Designing a nanobody against a Lysobacter nonheme iron enzyme

How can a binder grip a surface made of loops, where aromatic rings, charged side chains and backbone groups lie close together? This site on a SUMF1/EgtB/PvdO family nonheme iron enzyme from Lysobacter poses that problem. All structures and binding outcomes here come from computer prediction, not from experiment.

Target: APAASVAVSFNPRPVSRGEYARFASASARAPALCRERVSLLRVLSPKDWKEPGFGQTESEPVVCVSIADAEAYAQWYSQQTGRRYRLPTAEEAQRMPLNGGRSLSMWSADCGRNCQQRQVGGNSWRSAQAQRPLSAGRGYDDVGFRLVRER

Starting nanobody: QVQLQQSGGGLVQAGGSLRLSCAASGRTSSRYATGWFRQAPGKEREFVGGIYLKSGKTTYADSVRGRFTISRDDAKATVYLQMNSLKPEDTAVYYCATTTTSITSFGGYAFDIWGQGTQVTVSS

Residues are numbered sequentially along each chain, not by an antibody scheme. Initially, the nanobody's framework residues F37, R45 and W114 rest against target W125, its E44 pairs with target arginines, and its CDR3 loop reaches the target loops around F54 and S103. Each candidate is built on the template, meaning the best design so far.

1. Problem: In CDR3, T104 rests on target T57, G107 grazes target F54 and W125, and G108 grazes target S103 and W125. What do T104S, G107P and G108P do together? Solution: They are predicted to improve binding, and all three enter the template. S104 makes no lasting contact, but both prolines lie against F54, and P108 also meets W125. Binder R45 gains hydrogen bonds to the backbone of target S124 and W125. The prolines may add nonpolar surface and stiffen the loop, though no substitution is tested alone.

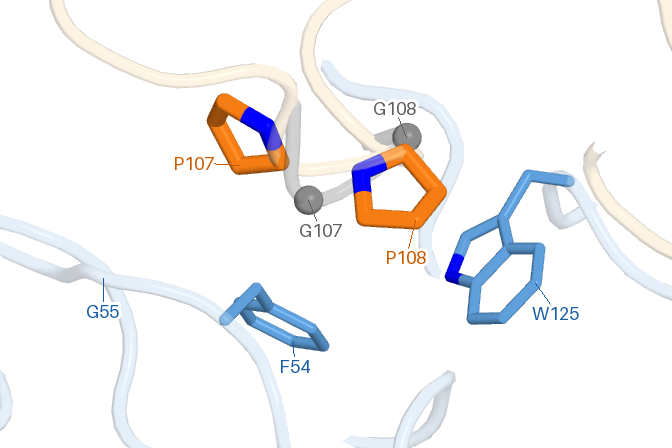
G107P and G108P near target F54, G55 and W125, with old side chains gray, new ones orange and target residues blue. Here and below, any dashes link polar atoms that lie close in one sampled model; a bond that most other predictions lack is treated as absent in the text.

2. Problem: Binder P108 touches target F54 and W125, and binder F111 hydrogen-bonds through its backbone to target S103. Binder Y109 nestles among target F54, P61 and R102 to L104, hydrogen-bonding to Q56, E60 and the S103 backbone. What follows from P108D, Y109A and F111L? Solution: The modelled interaction gets much weaker, and no reliable binding arrangement emerges. Losing the proline and tyrosine rings plausibly strips away packing, but the three effects cannot be separated.

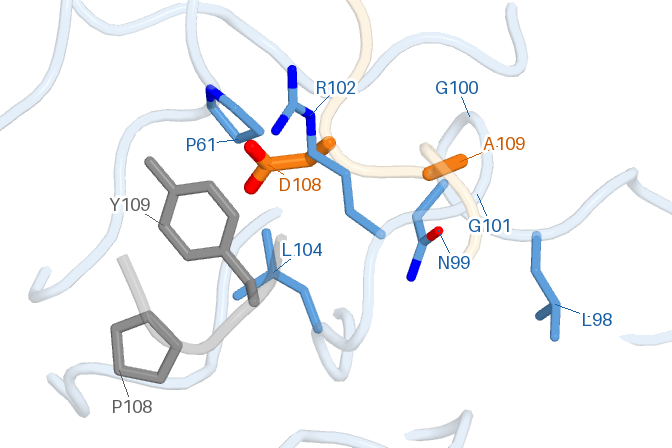
Y109A and P108D overlaid on the template's pose, near target P61, R102 and L104.

3. Problem: Binder Y109 both packs and forms hydrogen bonds with target Q56 and E60. How does Y109W, another aromatic, compare? Solution: It is predicted to impair binding severely. The nanobody cannot be placed with confidence. Tryptophan is larger and lacks the hydroxyl, so aromatic character alone seems insufficient.

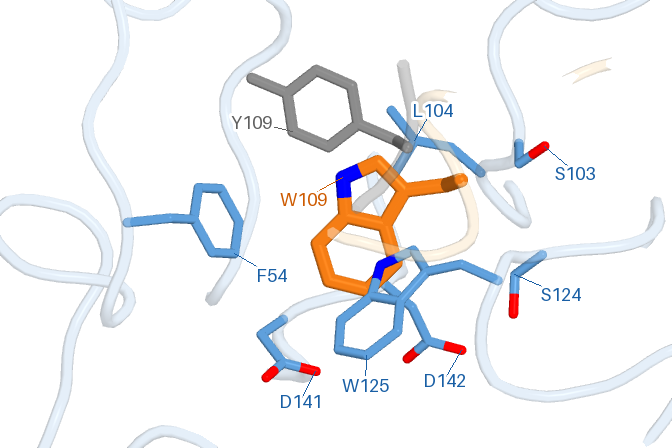
Y109W overlaid on the template's pose, near target F54, L104 and W125.

4. Problem: What if Y109E puts a carboxylate where that tyrosine meets target F54, E60 and L104? Solution: Predicted binding falls sharply, leaving no dependable pose. Glutamate has no ring to pack and may be repelled by E60.

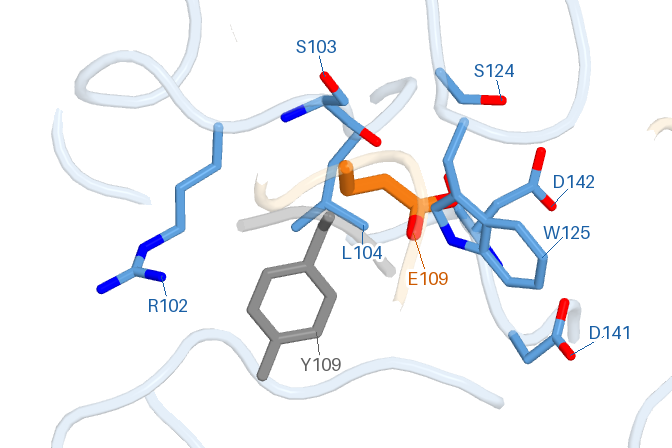
Y109E overlaid on the template's pose, near target R102, S103 and L104.

5. Problem: Binder F111 contacts target S103 through its backbone. What does the smaller side chain of F111V change? Solution: The modelled interaction gets stronger, and V111 joins the template. It keeps that hydrogen bond and adds a backbone-to-backbone one with S103, although binder Y109 stops packing against that serine. Beta-branched valine favors an extended backbone, which may help the two chains pair.

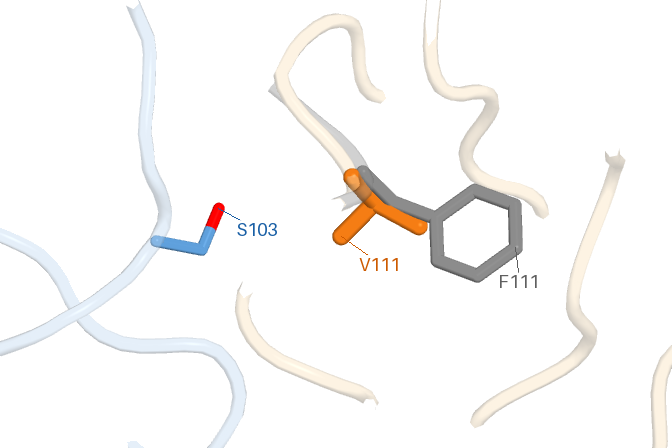
F111V beside target S103.

6. Problem: Binder P108 sits against target F54 and W125. How does P108W fare beside these aromatics? Solution: This substitution is predicted to impair binding greatly. With no trustworthy pose, the cause is uncertain, but tryptophan may be too bulky, and it gives up proline's backbone restraint.

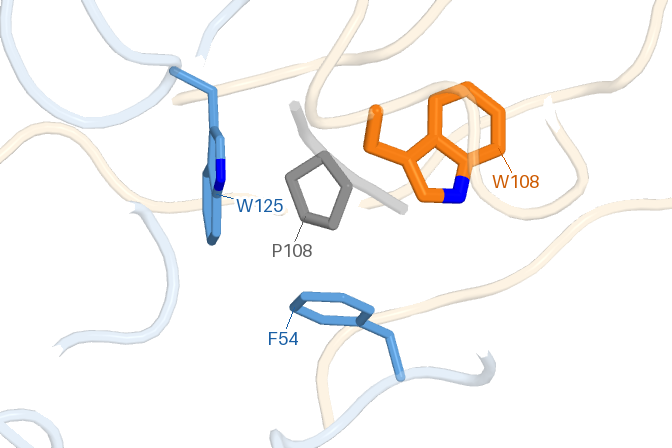
P108W with target F54 and W125.

7. Problem: Binder R31 in CDR1 and I103 in CDR3 have no consistent target contact, while binder D112 leans on target G101. What comes of R31I, I103V and D112V? Solution: A far weaker modelled interaction results, and the nanobody's position is uncertain. Only D112V alters a direct contact, but the other substitutions could change loop shape.

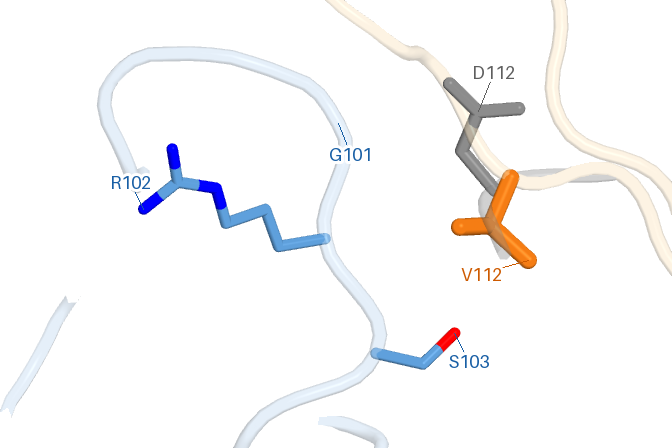
D112V overlaid on the template's pose, near target G101, R102 and S103.

8. Problem: What does D112V do alone, replacing only the aspartate that touches target G101? Solution: It is predicted to impair binding heavily. The nanobody shifts, and V112 finds no stable partner. This substitution could therefore account for the previous result, perhaps because neighboring V111 and V112 together favor a different loop arrangement.

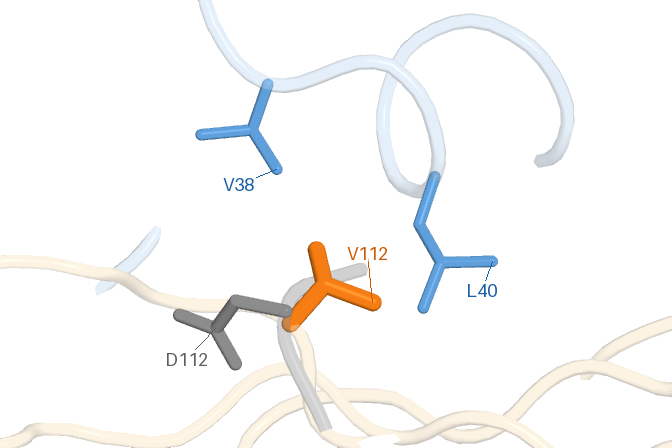
D112V near target V38 and L40, with the template overlaid on the candidate's pose.

9. Problem: Binder V111 hydrogen-bonds to target S103, and binder D112 touches target G101. What happens when V111F accompanies D112V? Solution: Predicted binding is essentially unchanged, so the template stays. V112 packs against target G101 and R102, and binder Y109 regains its packing with S103. However, S103 loses its backbone pairing with position 111 and a hydrogen bond from binder W114. The effect of valine at 112 apparently depends on its neighbor.

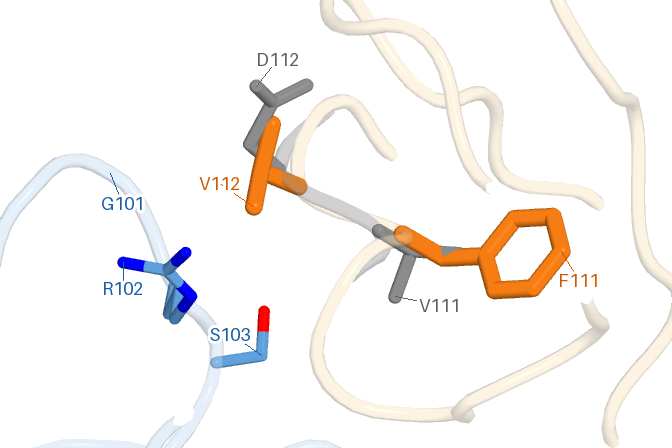
V111F and D112V with target G101, R102 and S103.

10. Problem: Binder P107 and P108 together cover target F54 and W125, and binder D112 meets target G101. Where do P107L, P108S and D112N lead? Solution: The modelled interaction weakens greatly, with no convincing placement. Removing both prolines may loosen the loop, though a contribution from N112 cannot be excluded.

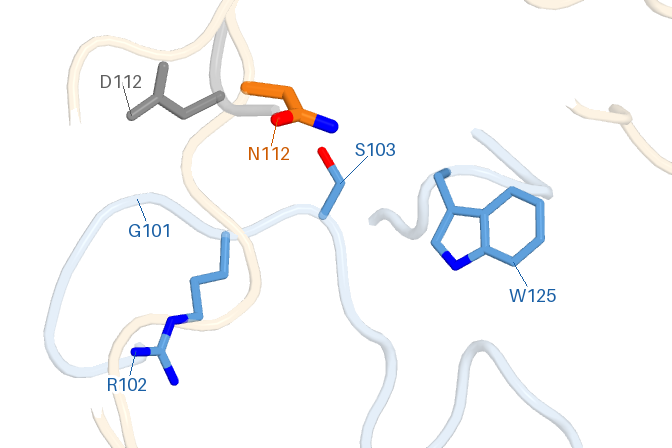
D112N overlaid on the template's pose, near target G101, R102, S103 and W125.

11. Problem: In CDR3, S105 hydrogen-bonds to the backbone of target G55, while D112 only rests against target G101. What is the effect of S105T with D112H? Solution: The pair is predicted to improve binding and is carried into the template. T105 keeps the hydrogen bond and adds packing on G55, plausibly through its extra methyl group. H112 keeps the packing and adds a hydrogen bond to the G101 backbone. Either or both could explain the gain.

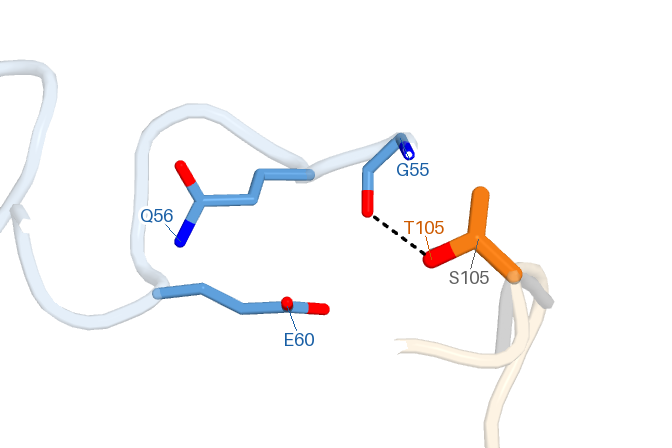
S105T with target G55, Q56 and E60.

12. Problem: Binder Y109 lies among target F54, P61, R102 and L104, and binder V111 pairs with target S103. How do Y109S and V111E perform? Solution: Binding is predicted to be much weaker, and the complex is poorly defined. Serine keeps a hydroxyl but is probably too short to replace tyrosine, while glutamate may disturb the backbone pairing.

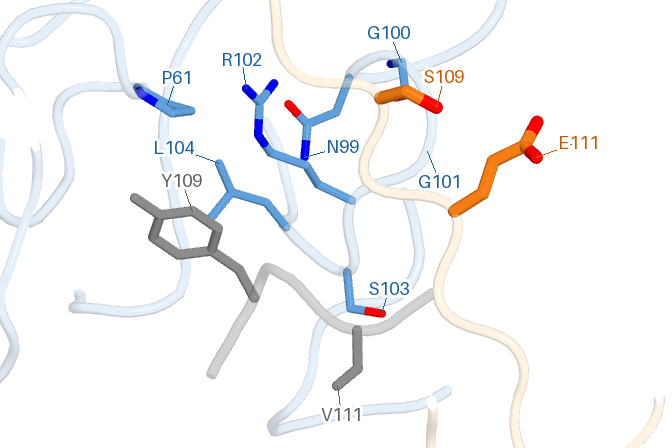
Y109S and V111E overlaid on the template's pose, near target P61, S103 and L104.

13. Problem: Besides its side-chain contacts, binder Y109 pairs its backbone with that of target S103. What does Y109P do? Solution: The modelled interaction becomes far weaker, and no credible pose remains. Proline lacks both the phenol group and a backbone NH, so it may forfeit both kinds of contact.

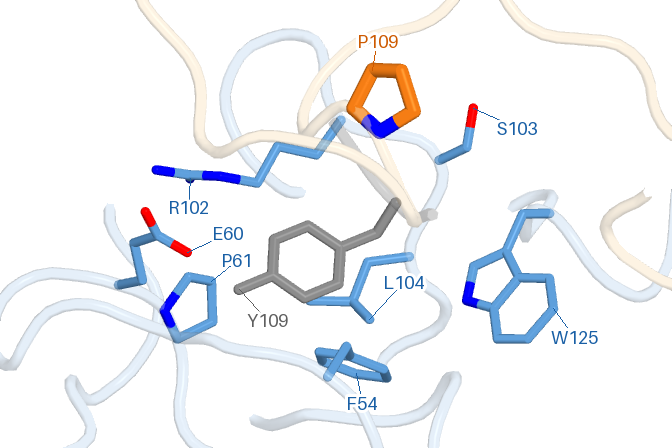
Y109P overlaid on the template's pose, near target F54, E60 and S103.

14. Problem: Binder P108 contacts target F54 and W125, and binder V111 bonds to target S103. What if P108G and V111F restore the starting residues? Solution: Together they are predicted to impair binding markedly. G108 only brushes S103 and W125, F111 lacks the backbone-to-backbone bond, and binder R45 loses its hydrogen bond to target S124. Undoing these earlier gains probably explains the drop.

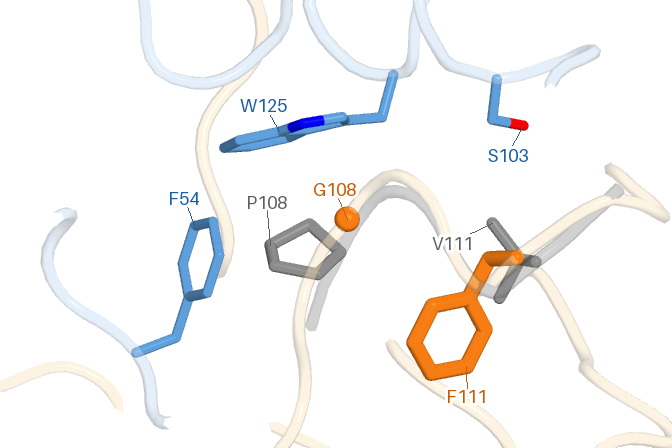
P108G and V111F with target F54, S103 and W125.

15. Problem: Binder T105 holds target G55, and binder Y109 reaches target Q56, E60 and their neighbors. What results from T105G and Y109V? Solution: Predicted binding drops steeply, and the pose is unresolved. Valine is nonpolar but presumably cannot match tyrosine's reach or hydrogen bonds, and glycine removes the side chain facing G55.

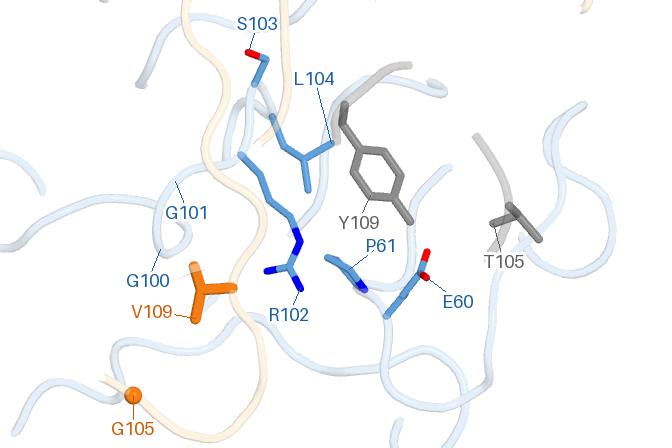
T105G and Y109V overlaid on the template's pose, near target E60, P61 and L104.

The best design is candidate 11, which carries T104S, S105T, G107P, G108P, F111V and D112H. Its interface is modelled with confidence, and it is predicted to bind far better than the starting nanobody.

Final nanobody: QVQLQQSGGGLVQAGGSLRLSCAASGRTSSRYATGWFRQAPGKEREFVGGIYLKSGKTTYADSVRGRFTISRDDAKATVYLQMNSLKPEDTAVYYCATTTTSISTFPPYAVHIWGQGTQVTVSS

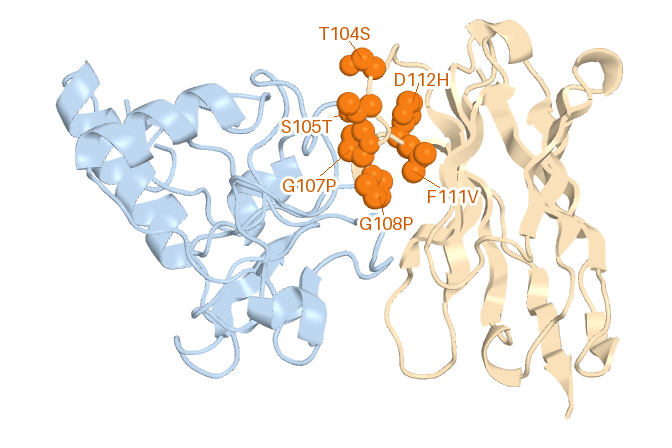
The final complex, with the target pale blue, the binder pale orange and side chains that differ from the start as orange spheres.

The predictions favor a CDR3 built around tyrosine at 109, which packs among target F54, P61, R102 and L104 and hydrogen-bonds to Q56 and E60. Around it, they favor prolines at 107 and 108 against the target's aromatic rings, and valine at 111 pairing with target S103. Threonine at 105 and histidine at 112, tested only together, offer hydrogen bonds to the backbones of target G55 and G101. The framework, never varied, supplies F37, R45 and W114 around target W125, and E44 opposite target R35 and R126. The predictions argue against replacing Y109, placing tryptophan at 108, giving up the prolines, or combining V112 with V111.